Mutating a minibinder against a Faecalicoccus cupin

The target is a quercetin dioxygenase-like cupin family protein from Faecalicoccus.

Target sequence: MIRNFPRGEVMPLKNMLMYGPGQSLSKNFVETENFSMEMYSLWKDGELQIATQDRDMFITCLEGAVIVSVSGKEVYIVRAEESLLLPGNEVVRIVAKENCKFVMINTK

Starting binder sequence: GPLPVDAADHDTTLNGKPLTFEPVPGSDGNEYTADVEARPPYGDPDDTEPKRYRVTARRDPDTPSLWADDAELL

Predicted structure:
């Protein structure tokens, strides 16, 4: 079940997280062996590194922009209202190009 | 019926660290804070000193089921 989220209400999702100077904030909505759904806010130049293992990674940017590097090879820029799907078995580095908010889903 | 999202039960993290929220006195249940020590997340390898942060969860006045989490360096 999805948690940490009110049911039956239209939510302004971007307002759930603001920013912390120099920090990342995150909320987890689902965490199982085969599926996770999280929201992040990142301060400019903040970074995350995630091994996708045997799950796809879907990123949708809500505000600002992120730079997404895949195993040191491919580099993408994902801006507000844009989404990116990445395969499993990669090391993904996400860097805030500007203060940003995004949703990340990892699933088999 | 649906359970409300309580600020004290937030599954919000700062730089991967779990938070324990406490009510702000005098806020009538509308503000909670959590203090946490975390290293700056930026990639300066020489900046290893933990810093103190305060995360504030505030109930949105227009959408009372919405909690907005914000962080400040102390």
């Amino acid at each position: 079940m999805i948690r940490n989220f009110p049911r039956g209400e239209v939510m302004p999702l971007k307002n759930m997280l603001m920013y912390g100077p120099g920090q990342s904030l995150s909320k987890n909505f689902v965490e199982t062996e085969n599926f996770s759904m999280e929201m992040y806010s990142l301060w400019k130049d903040g970074e995350l590194q995630i091994a996708t293992q045997d799950r796809d990674m879907f990123i949708t940017c809500l505000e600002g922009a992120v730079i997404v590097s895949v195993s040191g090879k491919e580099v993408y820029i994902v801006r507000a209202e844009e989404s990116l799907l990445l395969p499993g078995n990669e090391v993904v580095r996400i860097v805030a190009k500007e203060n940003c908010k995004f949703v990340m889903i990892n699933t088999k | 019926g649906p359970l409300p999202v309580d600020a004290a039960d937030h599954d919000t993290t700062l730089n991967g660290k779990p938070l324990t929220f406490e009510p702000v006195p005098g806020s009538d249940g509308n503000e909670y804070t959590a203090d946490v020590e975390a290293r700056p997340p930026y990639g300066d390898p020489d900046d290893t000193e933990p810093k103190r942060y305060r995360v504030t969860a505030r109930r949105d006045p227009d959408t009372p089921s919405l909690w907005a989490d914000d962080a400040e360096l102390l």

All structures and effects on binding described here are computed, and none is measured.

Round 1. Problem: In a binder loop, Ser65 rests on target Pro6 and hydrogen-bonds to Glu9, while Leu66 lies against target Met11, Pro12, Asn15 and Met16. What does Ser65Gln + Leu66Phe do? Solution: Predicted binding is about the same, so the starting sequence remains the working design. Gln65 keeps only the Pro6 contact, Phe66 finds no steady partner, and binder Tyr53 loses its hydrogen bond to target Gln23. The contacts do not explain why these losses cost so little.

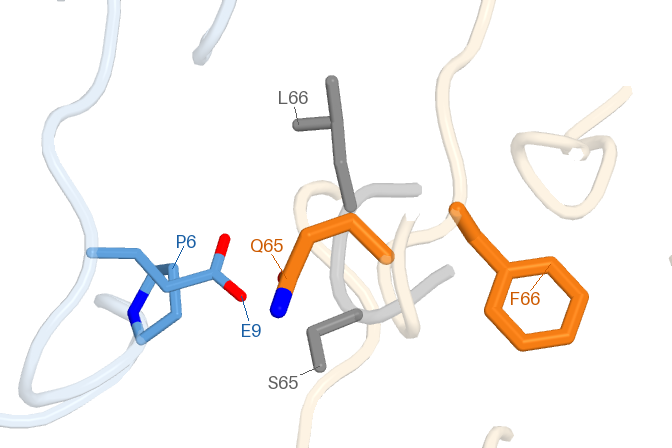
Ser65Gln + Leu66Phe beside target Pro6 and Glu9, with the old binder laid onto the new pose, old side chains gray, new ones orange and target residues blue. In every panel, a dashed line is a polar contact in that particular model; the text goes by what most predictions agree on, which may be fewer bonds.

Round 2. Problem: Binder Leu66 covers the target patch around Met11 and Met16, and Asp70, in the binder's fifth strand, touches target Met18. How does Leu66Gly + Asp70Leu fare? Solution: It is predicted to impair binding severely and is dropped. No reliable pose emerges. Glycine may leave the loop too flexible, though its effect cannot be separated from that of Leu70.

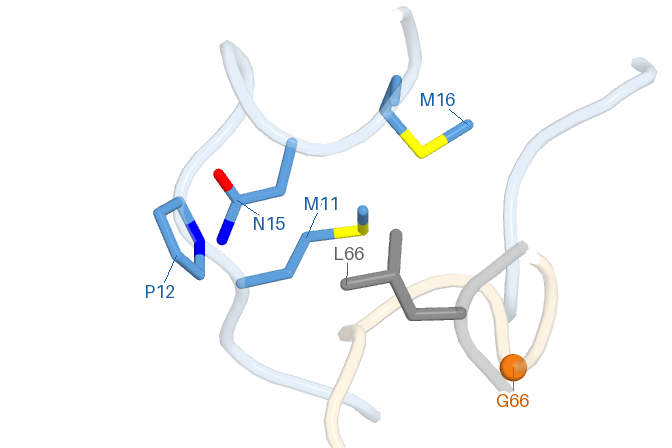
Leu66Gly with target Met11, Pro12, Asn15 and Met16.

Round 3. Problem: Thr12, in the binder's first strand, grazes target Leu17, Ser26 and Lys27. Binder Asp69, in the fifth, pairs its backbone with target Met16 and Met18 and forms a salt bridge with Lys27. What follows from Thr12His + Asp69Glu? Solution: The variant underperforms badly in silico and is set aside. Its placement is uncertain. Glutamate keeps the charge, so its extra reach or the bulk of His12 may be at fault.

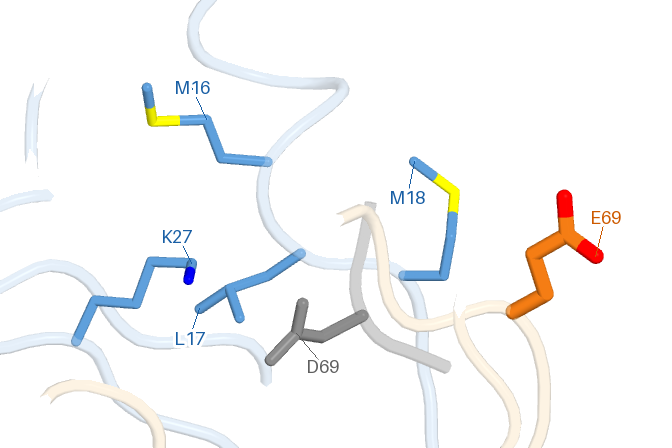
Asp69Glu laid onto the earlier pose, with target Met16, Leu17, Met18 and Lys27.

Round 4. Problem: Binder loop residue Tyr42 sits against target Gly22, Trp43, Asp45 and Gly46, and Leu66 against the target's Met11 patch. What is the effect of Tyr42Phe + Leu66Ser? Solution: This is expected to be a weaker binder, and the working design stands. There is no dependable pose to inspect. Phenylalanine preserves the ring, which makes the small, polar Ser66 the likelier cause, although the missing hydroxyl could matter too.

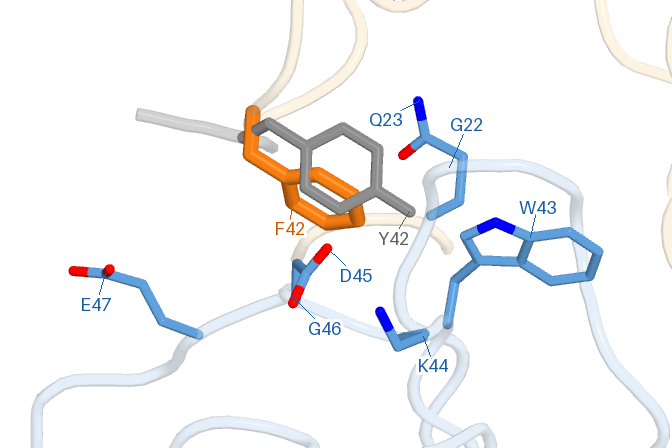
Tyr42Phe among target Gly22, Trp43, Asp45, Gly46 and their neighbours.

Round 5. Problem: Leu14, in the binder's first strand, contacts target Gln23 and Leu25, and binder loop residue Arg39 makes a backbone hydrogen bond to that same glutamine. Where does Leu14Met + Arg39Met lead? Solution: The pair is predicted to impair binding greatly and is not kept. The complex cannot be modelled with confidence. Flexible methionine may fit against Leu25 less well than branched leucine, or the lost arginine charge may matter.

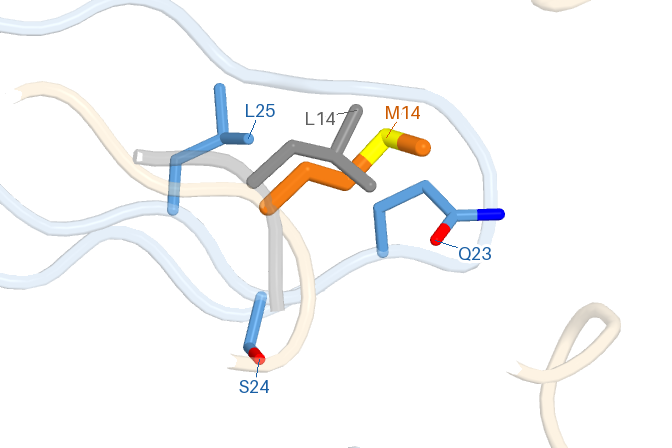
Leu14Met facing target Gln23, Ser24 and Leu25.

Round 6. Problem: Along the binder's fifth strand, Asp70 leans on target Met18 and Glu72 only brushes target Pro21. What comes of Asp70Glu + Glu72Val? Solution: In silico it roughly ties with the working design, which stays. Glu70 still meets Met18, and Val72 makes no lasting contact. Neither position seems to depend on its exact side chain.

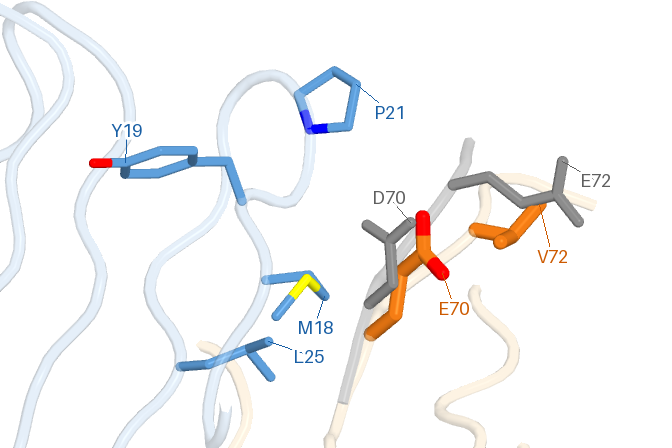
Asp70Glu + Glu72Val near target Met18, Tyr19, Pro21 and Leu25.

Round 7. Problem: Thr13, in the binder's first strand, hydrogen-bonds to target Ser26 through both backbone and side chain, while Tyr42 lies by target Gly22 and Trp43. How does Thr13Asn + Tyr42Arg compare? Solution: A much weaker binder is expected, so both mutations are discarded. No trustworthy pose is found. Arginine plausibly cannot replace the aromatic packing, though Asn13 may also unsettle the strand.

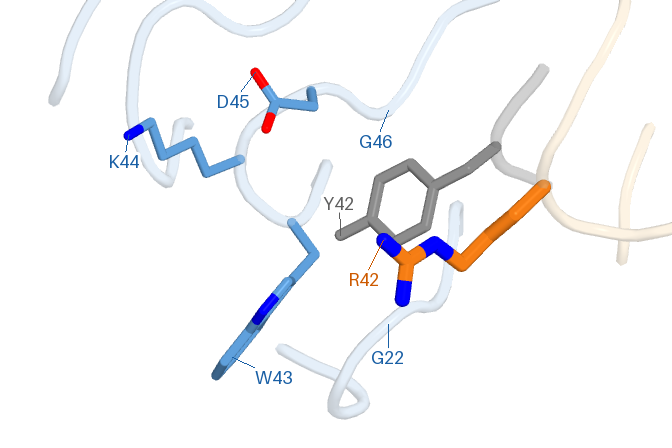
Tyr42Arg with target Gly22, Trp43, Lys44, Asp45 and Gly46.

Round 8. Problem: Binder Leu14 touches target Gln23 and Leu25, and Tyr53, in the binder's fourth strand, both touches and hydrogen-bonds to Gln23. What happens with Leu14Thr + Tyr53Leu? Solution: It underperforms by a wide margin in silico and is left behind. The binding mode is unresolved. Both side chains shrink, which may leave target Gln23 and Leu25 poorly covered.

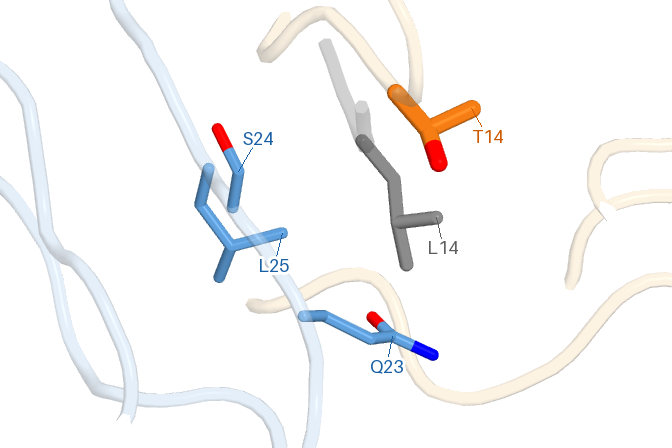
Leu14Thr opposite target Gln23, Ser24 and Leu25.

Round 9. Problem: Binder loop residue Pro41 skims target Gly22 and Gln23, while Asp69 has backbone bonds to target Met16 and Met18 and a salt bridge to Lys27. What does Pro41Asn + Asp69His do? Solution: It is predicted to improve binding greatly and becomes the working design. Asn41 pairs its backbone with target Gly22, rests on Gly46 and hydrogen-bonds to the Glu47 backbone. His69 keeps the backbone pairing, adds a bond to the target's Met16 backbone and lies against Leu17 and Lys27. Binder Asn15 and Gly43 gain bonds to target Gly22 and Asp45 respectively, while Tyr42 trades target Asp45 and Gly46 for Pro21. Replacing proline frees a backbone NH, which may help the loop dock, but either mutation could carry the gain.

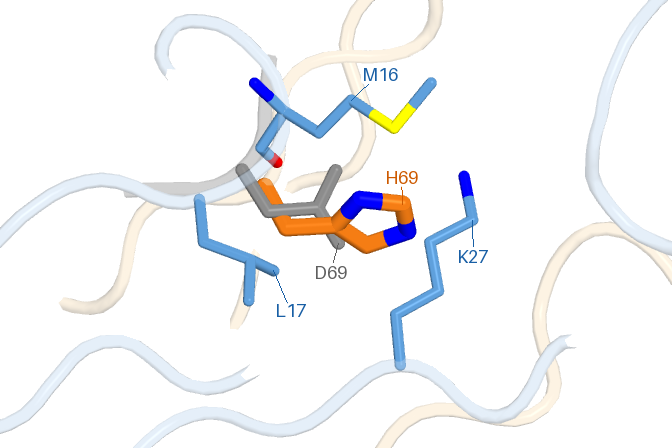
Asp69His beside target Met16, Leu17 and Lys27.

Round 10. Problem: Binder loop residue Asp11 forms a salt bridge with target Arg3 and pairs its backbone with Asn28. Val55, in the binder's fourth strand, touches target Leu25. How does Asp11Tyr + Val55Tyr fare? Solution: The result is expected to be a far weaker binder and is rejected. It has no convincing pose. Tyr11 cannot form the salt bridge, and Tyr55 may crowd Leu25.

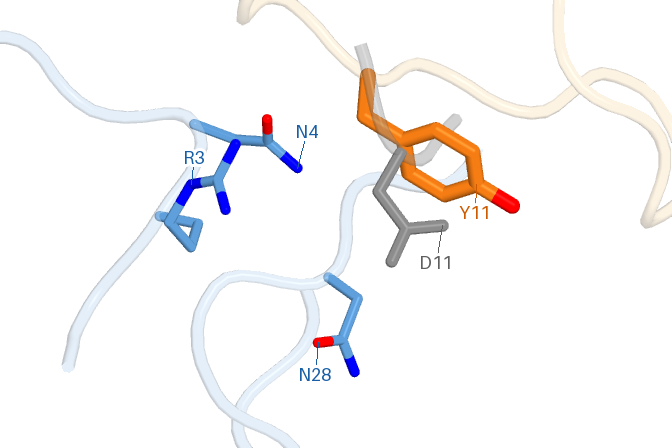
Asp11Tyr with target Arg3, Asn4 and Asn28.

Round 11. Problem: In the working design, binder loop residue Thr63 has no stable target contact, and Ser65 meets target Pro6 and Glu9. What results from Thr63Tyr + Ser65Asn? Solution: The variant outperforms the working design in silico and replaces it. Tyr63 lies on target Met11 and Pro12, while Asn65 touches Pro6 and Glu9 and keeps the Glu9 hydrogen bond. Binder Thr12 and Asp60 gain hydrogen bonds to target Lys27 and Asn15 respectively. A ring covering nonpolar surface is a plausible reason, though Asn65 may share the credit.

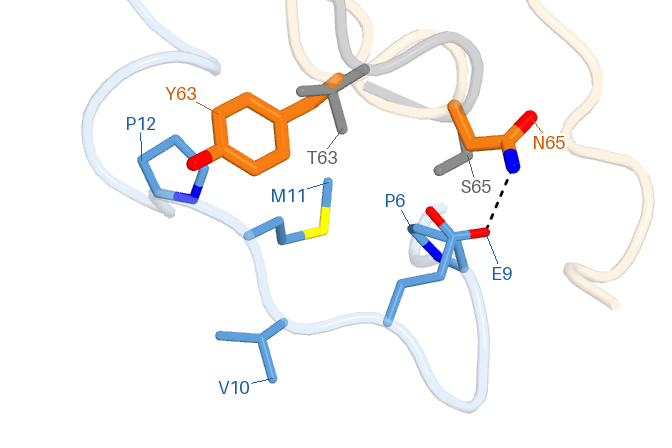
Thr63Tyr + Ser65Asn against target Pro6, Glu9, Val10, Met11 and Pro12.

Round 12. Problem: Binder Ala7 sits in a loop with no regular target partner, and Asp70 contacts target Met18. What is the effect of Ala7Gly + Asp70Ser? Solution: A stronger binder is expected, and both mutations join the working design. Gly7 makes no steady contact, Ser70 still touches Met18, and the bond from binder Asp60 to target Asn15 disappears. These contacts do not account for the gain.

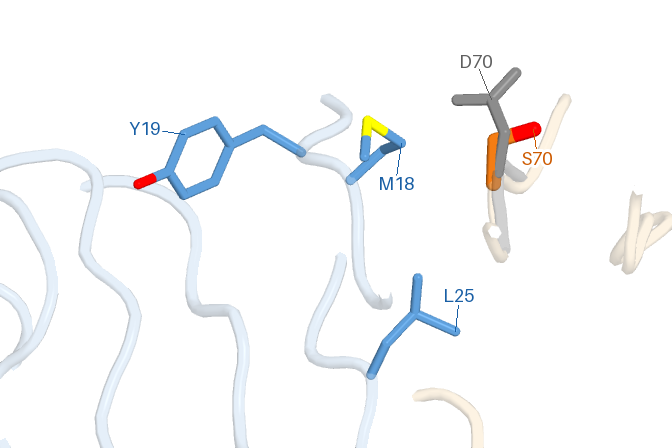
Asp70Ser near target Met18, Tyr19 and Leu25.

Round 13. Problem: Binder Leu14 rests on target Gln23 and Leu25, and Ala71, in the binder's fifth strand, has a backbone hydrogen bond to Gln23. Where does Leu14Ser + Ala71His lead? Solution: The change is predicted to impair binding sharply and is not adopted. Both new residues hydrogen-bond to Gln23, and His71 reaches target Gly20 and Pro21. However, the pose shifts, breaking bonds from binder Asp11 to target Asn28 and from the Thr13 side chain to target Ser26. Every variant that replaces Leu14 fares poorly, suggesting that its fit against Leu25 matters, although none changes it alone.

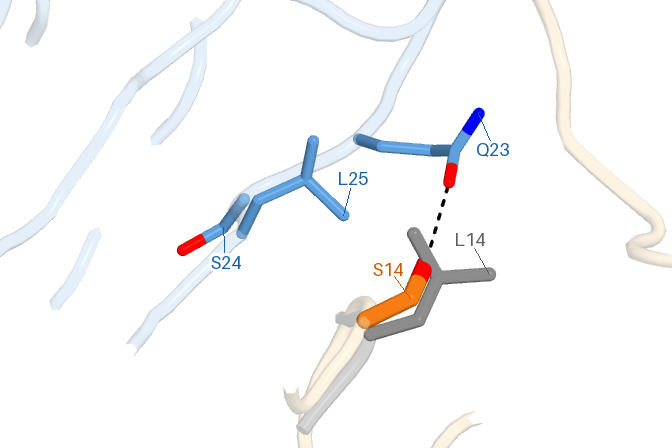
Leu14Ser with target Gln23, Ser24 and Leu25.

Round 14. Problem: Binder Asn41 hydrogen-bonds to target Gly22, Ser24 and Glu47, while Trp67, in the binder's fifth strand, just reaches target Met16. What comes of Asn41His + Trp67Tyr? Solution: It underperforms in silico, leaving the working design in place. Tyr67 remains marginal, but His41 has no steady hold on the target, and binder Asn15 loses bonds to target Gly22 and Ser24. The ring probably fits this polar network less well than a compact amide.

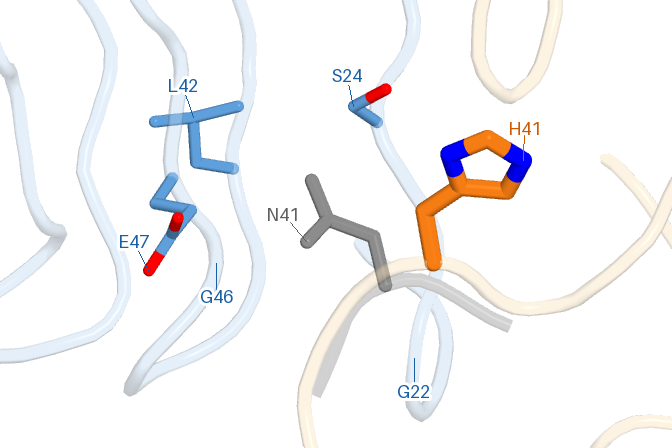
Asn41His among target Gly22, Ser24, Leu42, Gly46 and Glu47.

Round 15. Problem: Binder loop residue Pro2 has no consistent target contact. Binder His69 lies on target Leu17 and Lys27, with side-chain hydrogen bonds to Met16 and Lys27. How does Pro2Glu + His69Phe compare? Solution: Predicted binding hardly changes, and the working design is retained. Glu2 gains no partner, while Phe69 keeps the backbone pairing and the packing without the side-chain bonds. This suggests that the ring's shape matters more here than its polarity.

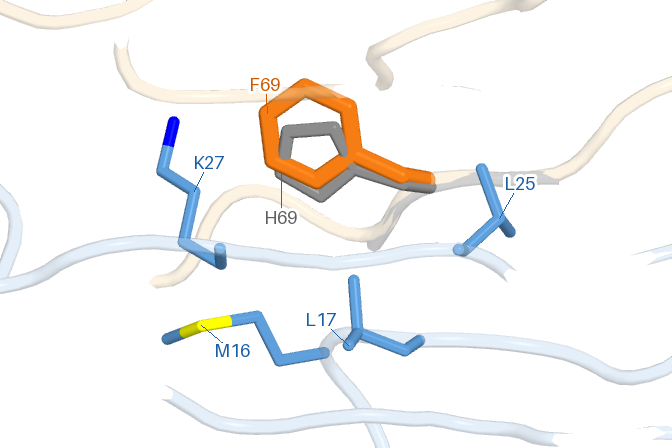
His69Phe beside target Met16, Leu17, Leu25 and Lys27.

Round 16. Problem: Binder Thr13 bonds to target Ser26, and binder loop residue Gly43 lightly touches target Asp45, Gly46 and Glu47. What happens with Thr13Lys + Gly43Arg? Solution: The variant is expected to bind about equally well and is not carried forward. Lys13 keeps only the backbone bond to Ser26, so the threonine hydroxyl appears dispensable. Arg43 forms a salt bridge with Glu47 but also approaches target Arg93, whose like charge may cancel the benefit.

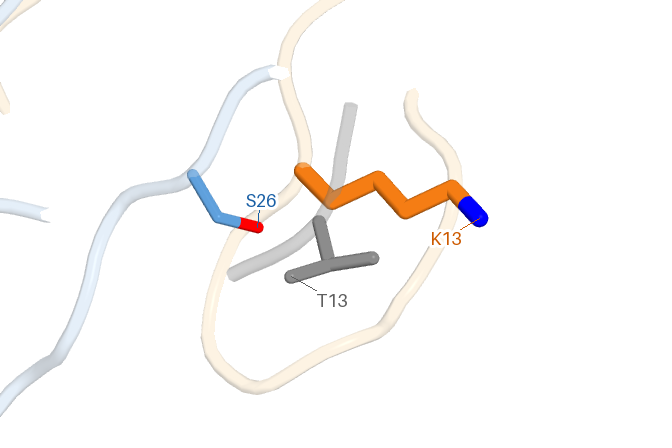
Thr13Lys facing target Ser26.

Round 17. Problem: Binder Pro2 lacks a steady target partner, and Ser70 touches target Met18. What does Pro2Ala + Ser70Thr do? Solution: It performs about the same in silico, so the working design holds. Ala2 makes no lasting contact and Thr70 still meets Met18, so the extra methyl group seems to add little.

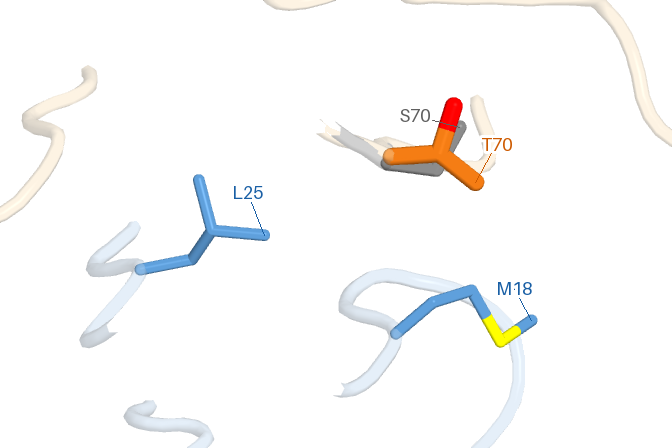
Ser70Thr with target Met18 and Leu25.

The best design overall is the working design from round 12. It carries Ala7Gly + Pro41Asn + Thr63Tyr + Ser65Asn + Asp69His + Asp70Ser, has a confidently modelled interface and is expected to be a far stronger binder than the starting design.

Final binder sequence: GPLPVDGADHDTTLNGKPLTFEPVPGSDGNEYTADVEARPNYGDPDDTEPKRYRVTARRDPDYPNLWAHSAELL

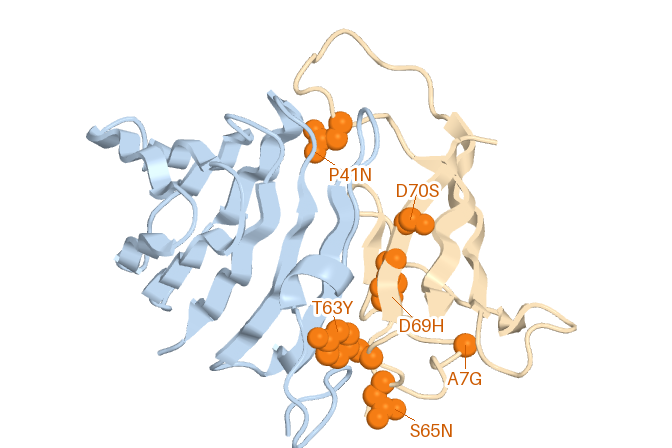
The whole final complex, with the target pale blue, the binder pale orange and side chains that differ from the start as orange spheres.

What, then, does this target want? The predictions favor a binder that pairs with its backbone: binder Asp11, Thr13 and Asn15 with target Asn28, Ser26 and Ser24, binder Asn41 with target Gly22, and binder position 69 with target Met16 and Met18. On that frame they favor leucine at binder position 14 against target Leu25, a compact amide at 41, and tyrosine at 42 by target Pro21 and Trp43. At binder position 69, a histidine or phenylalanine ring suits target Leu17 and Lys27, with no salt bridge needed. Binder Tyr63 and Leu66 cover the nonpolar patch at target Met11 and Pro12, while binder Asn65 and Asp11 supply polar partners for target Glu9 and Arg3. Serine or threonine serves at binder position 70.

The predictions disfavor variants that replace binder Leu14, put glycine or serine at 66, histidine at 41 or arginine at 42, place tyrosines at 11 and 55, or combine His12 with Glu69. Because the mutations all come in pairs, each preference at a single position remains an inference.